The target was the molybdopterin synthase sulfur carrier subunit from Planctomycetota.

Target sequence: MSDVRNIVRVQLFAAARDIAGREVVELEIVRPTEIATLRKQLLEMVPGLQPLANALLWAVNNEYVRDDRVVGPSDAVACFPPVSGG

Starting nanobody sequence: QVQLVESGGGLVQAGGSLRLSCAASGNLSPIRITGWYRQTPGSQRELVATIVRVGNTYAGNTNYVDSVKGRFTISGDNAKNTVYLQMSSLKPEDTAVYYCNLLELDIDSSGEYDYWGQGTQVTVSS

This is the structural model for those sequences.
């Protein structure tokens, strides 16, 4: 119960998912947290994403967001590169 | 289910312009990456340009292959669910079949759904 309350689930798509080797990365937070901080945490957990770091886009609850958007455990967070498949 | 329809291809003299359209219909996801690709016979499809839409906003993140930078512009019309490729200063090496690709991302299902149009021929004569 309490651990779930302090976890932001970041859904990875496309090359981000492939590099991470998983669809979801769970990031621990102690309070509502900016995307900028989550980006840093993600790159620490998945160093293979470093070459894509500046190109990764973030959506929260199906809205495009910038680094100053604050999120918590109940938010639907996605991270993906700006390129299409194929 | 999504359907993509490309239009606007044709024959044009070098230095000319064309505008390609990719109209999407069906059950569209809020997170979409639209790309234009081109292909000549015997070659792999090459990415030309991409644009990202999240919700009702194009994110302003457009990308272009170096050979078309400054000549091609990708844009979107939210109301028509249509993405355009404005091609200017066309060169014979731009001759190819141009394909529209749509990658939809669904946070709820963790799904990625990849759709392709039928292709439209662009021929640039010297």
């Amino acid at each position: 119960m309490s651990d779930v309350r302090n976890i932001v689930r970041v859904q990875l798509f496309a090359a981000a998912r492939d590099i991470a080797g998983r669809e979801v990365v769970e990031l621990e937070i102690v309070r509502p947290t900016e995307i900028a901080t989550l980006r840093k945490q993600l790159l620490e957990m998945v160093p293979g994403l470093q070459p894509l770091a500046n190109a990764l886009l973030w959506a929260v609850n199906n809205e495009y967001v910038r680094d100053d958007r604050v999120v918590g455990p109940s938010d639907a967070v996605a991270c993906f590169p700006p390129v299409s498949g194929g | 289910q999504v359907q993509l329809v490309e239009s606007g291809g044709g024959l044009v003299q070098a230095g000319g312009s064309l505008r390609l359209s990719c109209a999407a219909s069906g059950n569209l996801s809020p997170i979409r990456i639209t790309g234009w690709y081109r292909q000549t016979p015997g070659s792999q499809r090459e990415l030309v340009a991409t644009i990202v839409r999240v919700g009702n906003t194009y994110a302003g993140n457009t990308n272009y292959v170096d050979s078309v930078k400054g000549r091609f512009t990708i844009s979107g019309d939210n109301a028509k669910n249509t993405v355009y490729l404005q091609m200017s200063s066309l060169k014979p090496e731009d001759t190819a079949v141009y394909y529209c690709n749509l990658l939809e991302l669904d946070i709820d299902s963790s799904g990625e759904y990849d759709y392709w149009g039928q292709g439209t021929q662009v021929t640039v004569s010297s």

All structures here were computed, and every statement about binding is a prediction drawn from a modeled interface, not a measurement.

The first variant carried D106G in CDR3 and was expected to be a far weaker binder than the starting design, which remained the incumbent, or best design so far. Binder Asp106 had only grazed target Phe13, yet with glycine the nanobody could not be placed reliably. So slight a contact did not explain the loss; glycine may have made the loop too flexible.

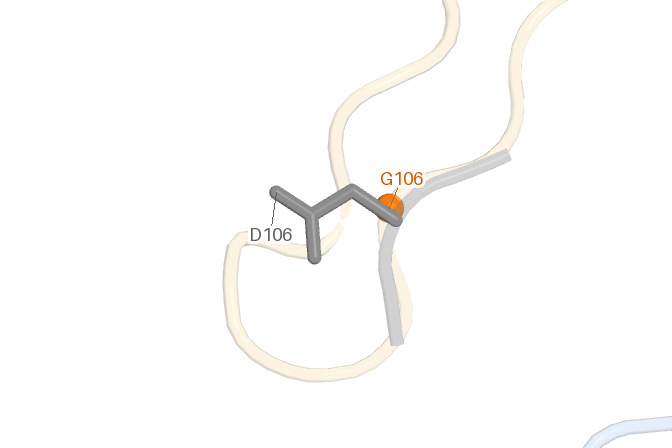
D106G, with no target residue near enough to draw; close-ups show the old side chain in gray, the new one in orange and target residues in blue. Each close-up shows one of several predicted models, with close polar atoms joined by dashes; some don't hold up in repeat predictions, and the text doesn't count them.

V54N, in CDR2, was predicted to be neutral and was not kept. Valine had rested against target Asn62, Glu63 and Tyr64. Asparagine retained the Glu63 and Tyr64 contacts and hydrogen-bonded to the Tyr64 backbone. Elsewhere, binder Ile31 reached target Asn62, while binder Ile33 let go of target Val83 and Ser84. Gains and losses apparently canceled.

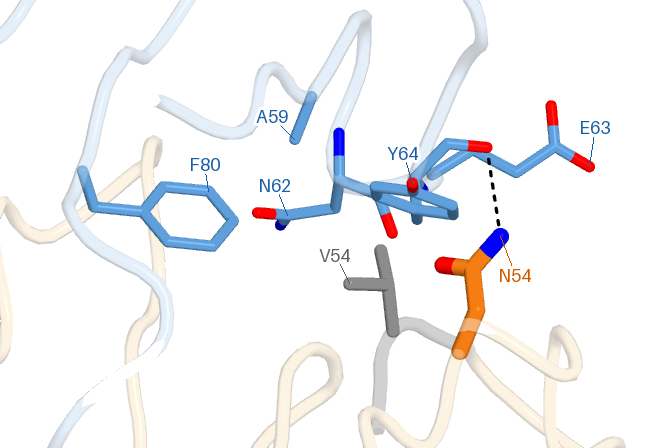
V54N beside target Asn62, Glu63 and Tyr64.

With A59L in CDR2 and G111A in CDR3, predicted affinity rose, and this variant became the incumbent. Binder Leu59 lay against target Tyr64, as alanine had, and binder position 111 still only brushed target Phe13. Binder Ser110 gained contact with target Glu23, while binder Asn61 lost its hydrogen bond to target Tyr64. Leucine may have covered the aromatic ring better, or alanine may have steadied CDR3, but neither edit was tested alone.

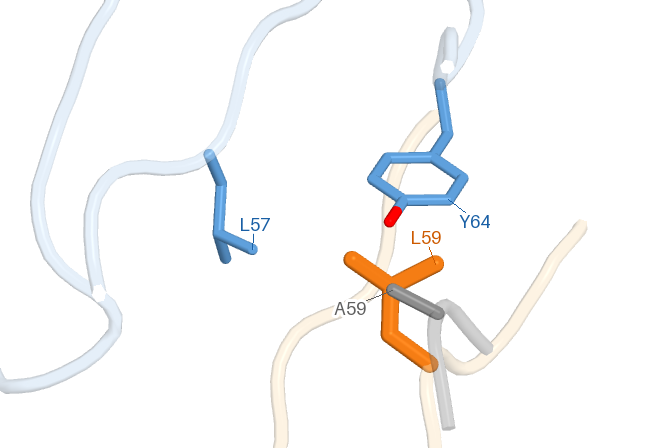
A59L with target Leu57 and Tyr64.

The CDR1 edit I31Y was strongly disfavored by the calculation. Binder Ile31 had packed against target Phe80, whereas the tyrosine variant had no dependable binding geometry. Aromatic rings can pair well, but a longer, rigid side chain with a polar tip probably did not fit this space.

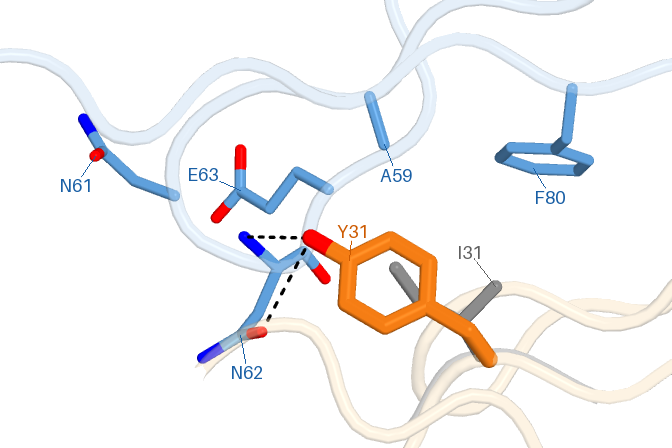
I31Y near target Asn62, Glu63 and Phe80.

V54W, in CDR2, was predicted to be beneficial and was carried forward. In the incumbent, valine had touched target Glu63 and Tyr64; tryptophan kept both and extended to target Ala59 and Phe80. Its broad indole ring plausibly covered nonpolar surface beyond the reach of valine or asparagine. Binder Ile31 also gained packing, and binder Asp106 a hydrogen bond, with target Asn62, although binder Tyr37 lost hydrogen bonds to the target's Ser84 side chain and Gly85 backbone.

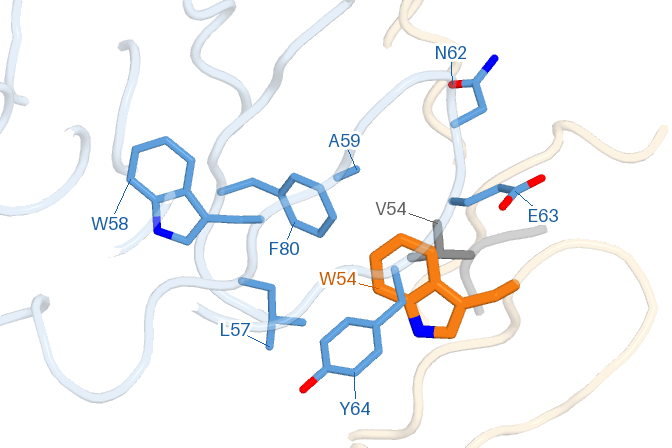
V54W among target Ala59, Glu63, Tyr64 and Phe80.

For T50P, in CDR2, the predicted effect was strongly negative. Binder Thr50 had hydrogen-bonded to the backbone of target Pro82. Proline, which has neither a hydroxyl nor a backbone NH to donate, merely leaned on that residue. Binder Pro30 and Asp106 also lost their contacts with target Asn62. The missing bond and proline's constraint on the backbone were both likely costs.

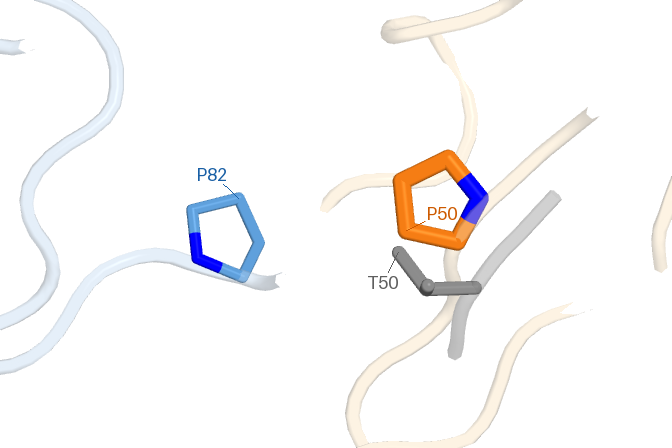
T50P next to target Pro82.

Combining I33Q in CDR1 with D114W in CDR3 made predicted affinity fall sharply. Binder Ile33 had sat against target Phe80 and Pro82, and binder Asp114 had hydrogen-bonded to target Ser84 and the Gly86 backbone. No convincing complex emerged for the variant. It put a polar amide on a nonpolar patch and a bulky ring at a polar contact, and either mismatch could have been responsible.

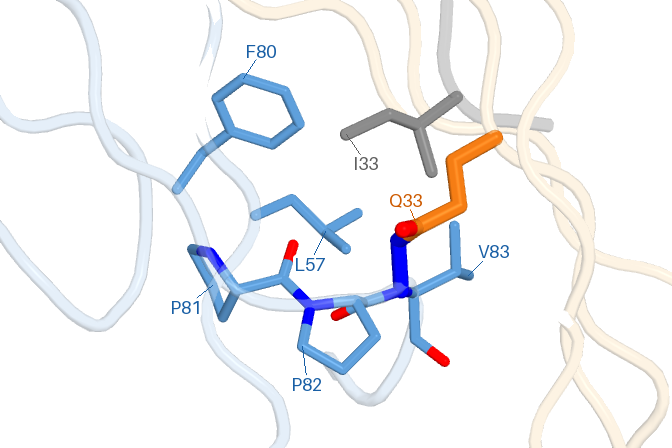
I33Q facing target Phe80, Pro82 and Val83.

A variant with L59Q in CDR2 and I107H in CDR3 was expected to be a much weaker binder. Binder Leu59 had covered target Tyr64, while binder Ile107 had nestled among target Ala59, Asn62, Ala76 and Ala78, with its backbone bonded to Asn62. The new variant's placement was too uncertain to interpret. Both edits made hydrophobic contact residues more polar, which probably made burial costlier, but their effects could not be separated.

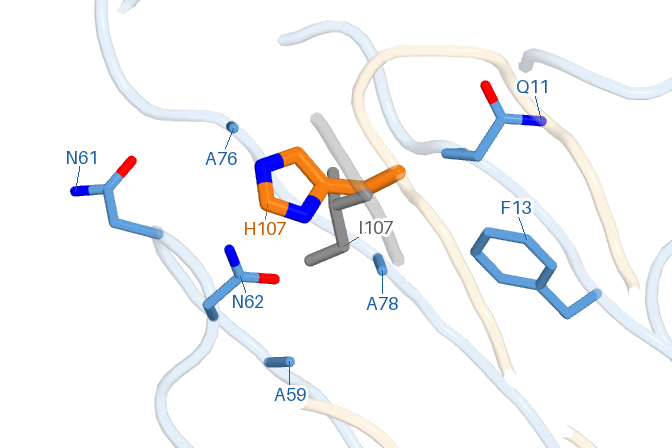
I107H near target Ala59, Asn62, Ala76 and Ala78.

The adjacent CDR3 edits I107V and D108L were favored by the calculation, and both entered the incumbent. Binder Val107 kept the backbone hydrogen bond to target Asn62 and the packing with Asn62, Ala76 and Ala78, giving up target Ala59. Binder Leu108, like the aspartate before it, only skimmed the target near Asn62 and Ala76. These contacts offered no clear explanation. Removing a charge at the rim may have helped, as may the smaller side chain next to it.

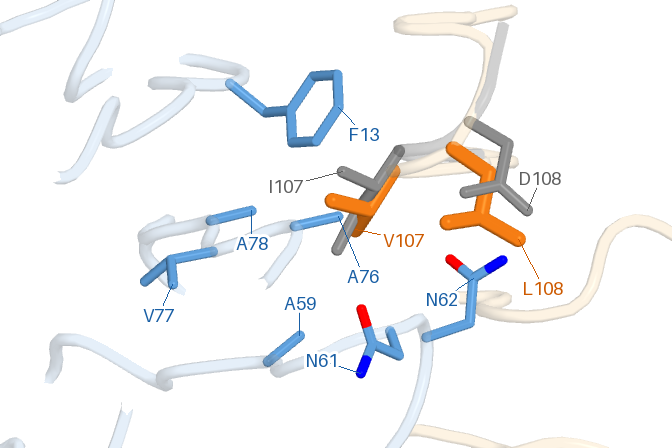
I107V and D108L with target Asn61, Asn62, Ala76 and Ala78.

V52I in CDR2, together with L108I in CDR3, was predicted to be deleterious. Both positions went from glancing contact to firmer packing, binder Ile52 against target Pro82 and binder Ile108 against target Asn61. However, binder Ile31 lost its contact with target Phe80. Closer packing in one place may have disturbed a more useful contact elsewhere.

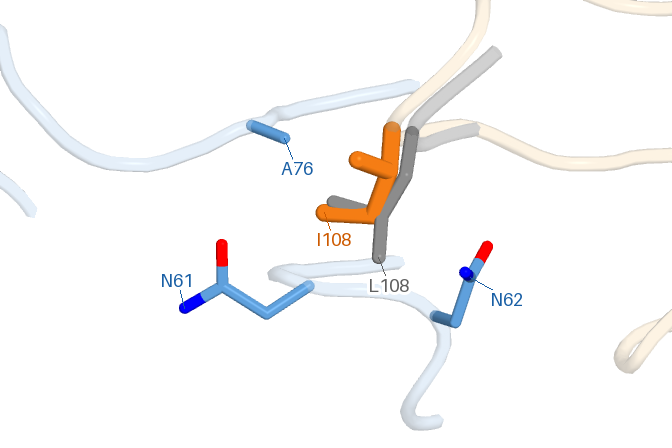
L108I beside target Asn61, Asn62 and Ala76.

When L105Y was introduced into CDR3, predicted affinity fell steeply. Leucine and tyrosine both lay against target Phe13 and Phe80, so the contact partners alone did not account for the result. One reading is that the space by these rings suited a compact aliphatic group, and that tyrosine crowded it or buried a hydroxyl without a partner.

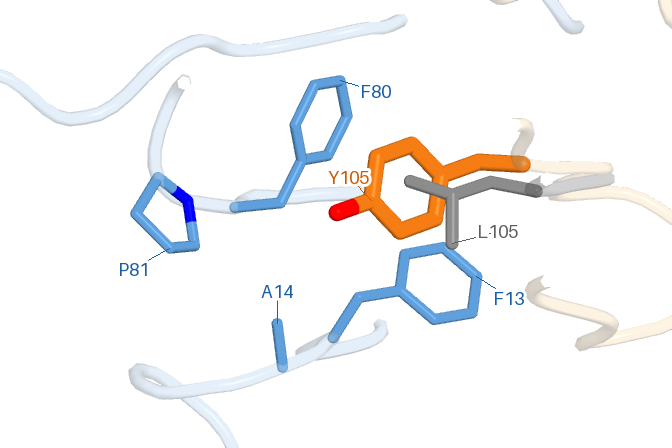
L105Y with target Phe13 and Phe80.

S110H, in CDR3, left predicted affinity about where it was, and the incumbent stayed. Serine had hydrogen-bonded to target Gln11; histidine did so too and added packing against the same residue. The extra surface apparently brought little benefit.

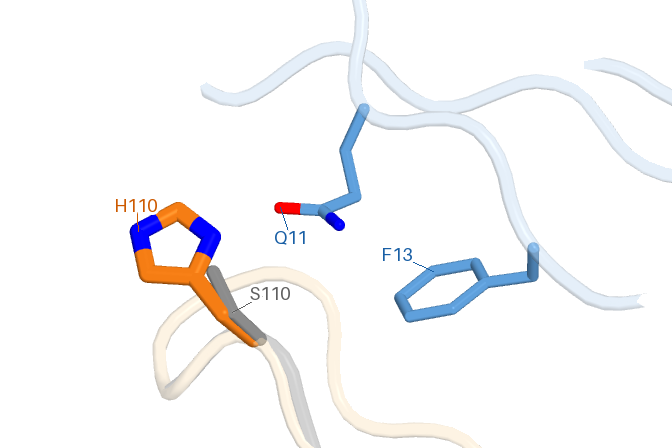
S110H near target Gln11 and Phe13.

The CDR3 pair V107T and L108G had a large negative predicted effect. Binder Thr107 kept valine's contacts, touched target Ala59 and added hydrogen bonds to target Asn62, while binder Gly108 made no lasting contact. Binder Ser110 switched its hydrogen bond from target Gln11 to Glu23. New hydrogen bonds must repay the cost of stripping water from polar groups, and these may not have done so. Alternatively, glycine may have loosened the loop.

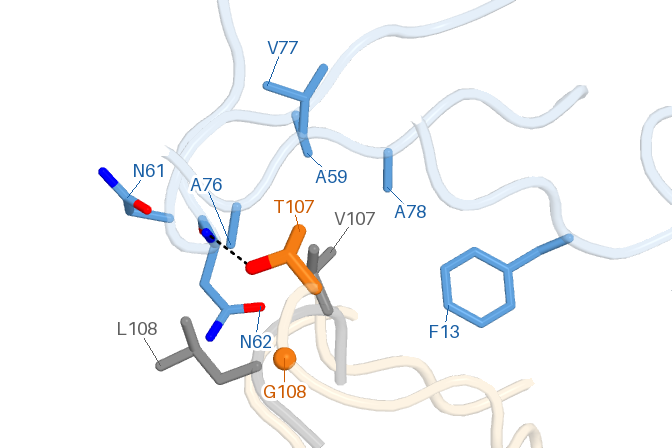
V107T and L108G by target Ala59, Asn62, Ala76 and Ala78.

W54V in CDR2 and V107I in CDR3 restored starting residues and were disfavored by the calculation. Binder Val54 held on to target Glu63 and Tyr64 but lost tryptophan's reach to target Leu57, Ala59 and Phe80. Binder Ile107 regained target Ala59 and added a backbone hydrogen bond to target Gln11. Given the earlier result for V54W alone, losing the indole was the likelier cause, though this pair did not isolate it.

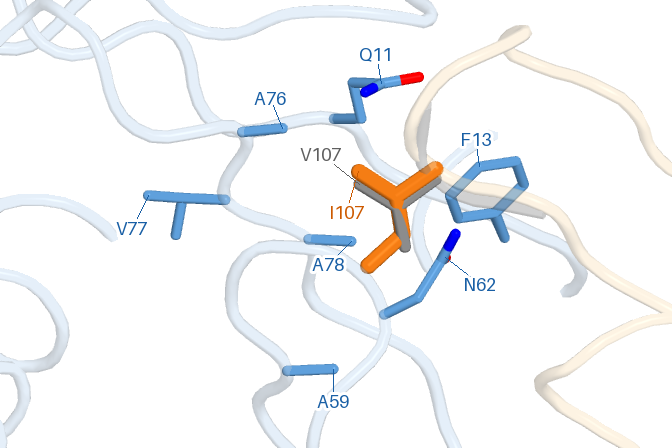
V107I among target Gln11, Ala59, Asn62 and Ala78.

On its own, L108I in CDR3 was predicted to be neutral and was not adopted. Isoleucine settled against target Asn62, which leucine had only brushed, and binder Val107 gained contact with target Val77. This suggested that the earlier decline with V52I and L108I came from V52I, or from the combination.

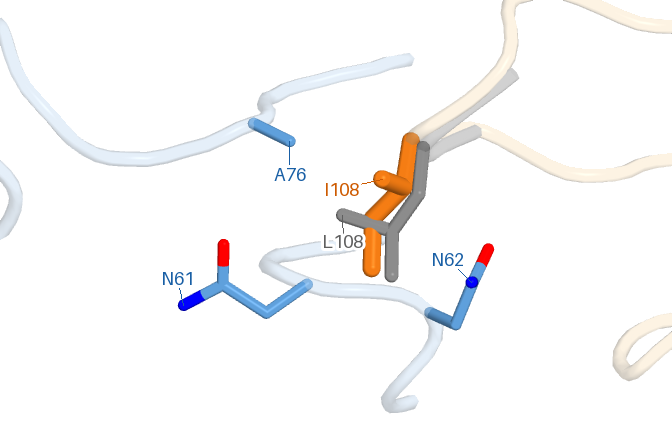
L108I with target Asn61, Asn62 and Ala76.

N101G and L103D, both in CDR3, gave a variant expected to be a weaker binder. Binder Asn101 and Leu103 had lightly touched the target's C-terminal tail around Ser84. Glycine made no stable contact, whereas aspartate hydrogen-bonded to the backbone of target Gly85. That bond and some added contacts elsewhere did not compensate, perhaps because a charge was partly buried or the loop lost internal support.

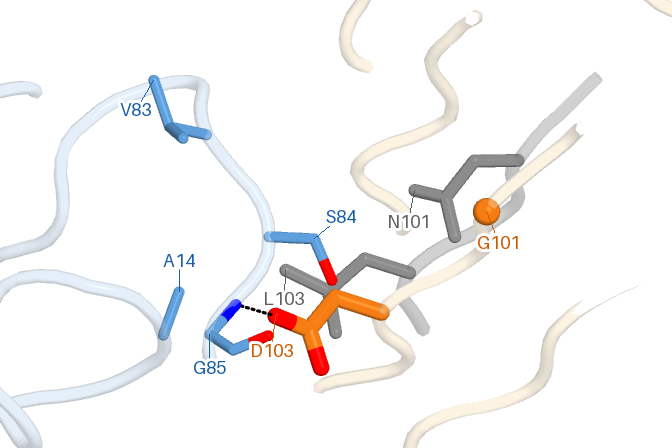
N101G and L103D near target Ala14, Val83, Ser84 and Gly85.

The predicted effect of I33M in CDR1 with D114Q in CDR3 was negligible, so the incumbent stood. Binder Met33 preserved the packing against target Phe80 and Pro82 and added Val83, while binder Gln114 maintained the hydrogen bond to target Ser84. Unlike I33Q with D114W, this pair kept the first position nonpolar and the second polar, which probably explained the tolerance.

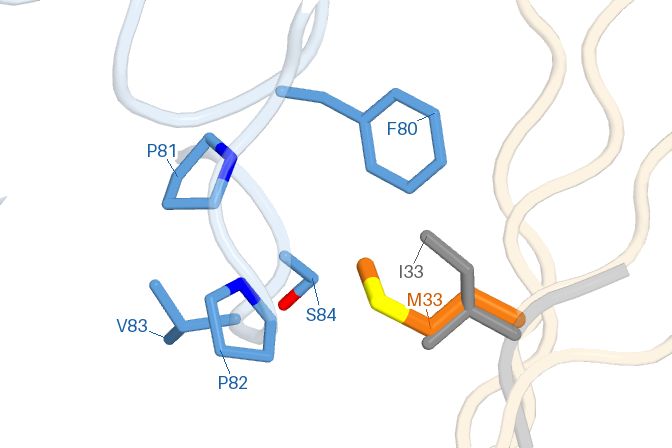
I33M facing target Phe80, Pro82 and Val83.

The calculation neither favored nor disfavored S110M in CDR3, and serine was retained. Methionine replaced the hydrogen bond to target Gln11 with packing against it. Since serine, histidine and methionine fared alike, that bond appeared to be replaceable.

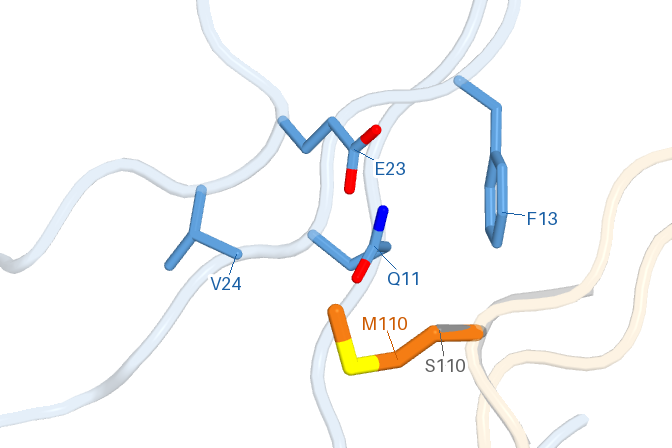
S110M beside target Gln11, Phe13 and Glu23.

Pairing I31V in CDR1 with L108E in CDR3 was predicted to be highly deleterious. Binder Ile31 had contacted target Asn62 and Phe80, and binder Leu108 had skirted target Asn61, Asn62 and Ala76. The variant yielded no trustworthy arrangement on the target. Valine may have left a gap at Phe80, or the negative charge may have been unwelcome at the rim; neither edit was isolated.

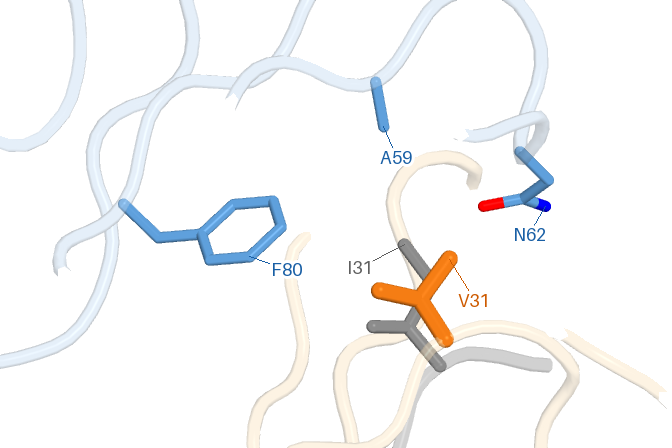
I31V near target Ala59, Asn62 and Phe80.

The best design overall carried V54W, A59L, I107V, D108L and G111A. It was expected to be a far stronger binder than the starting nanobody, and its interface was modeled with confidence.

Final sequence: QVQLVESGGGLVQAGGSLRLSCAASGNLSPIRITGWYRQTPGSQRELVATIVRWGNTYLGNTNYVDSVKGRFTISGDNAKNTVYLQMSSLKPEDTAVYYCNLLELDVLSSAEYDYWGQGTQVTVSS

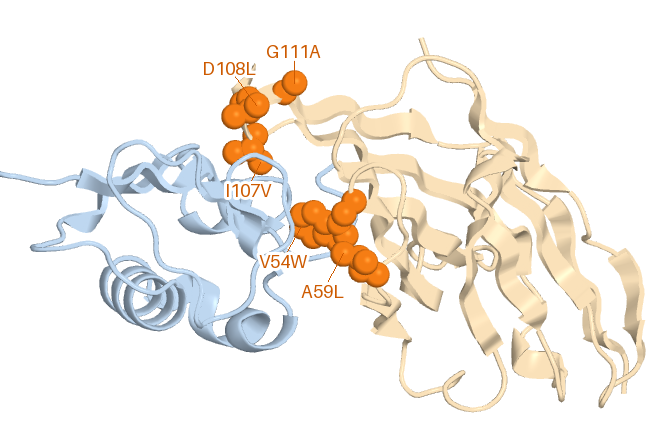
The final complex, with the target in pale blue, the binder in pale orange and side chains that differ from the start as orange spheres.

Taken together, the predictions favored well-fitted hydrophobic cover around target Phe80, supplied by binder Ile31, Ile33, Trp54 and Leu105. Tryptophan at binder position 54, spanning target Leu57, Ala59, Tyr64 and Phe80, was the only gain traced to a single edit. Binder positions 31 and 105 did best with their original aliphatic residues, and position 33 accepted methionine in a paired edit. Binder Leu59 on target Tyr64, binder Val107 by target Ala76 and Ala78, and leucine at binder position 108 were favored as parts of pairs, with isoleucine serving about as well at 108.

Around this core, the favored design kept hydrogen bonds from binder Thr50 to the target Pro82 backbone, from binder Asp106 and the Val107 backbone to target Asn62, and from binder Tyr37 and Asp114 to target Ser84. Binder Glu112 formed a salt bridge with target Arg17, although its value was never tested. Binder position 110 was permissive.

The predictions argued against tyrosine at binder positions 31 and 105, proline at 50, glycine at 106 and probably isoleucine at 52. With less certainty, because the edits came in pairs, they also disfavored polar or charged replacements at binder positions 33, 59, 103, 107 and 108, glycine at 101 or 108, valine at 31 and tryptophan at 114.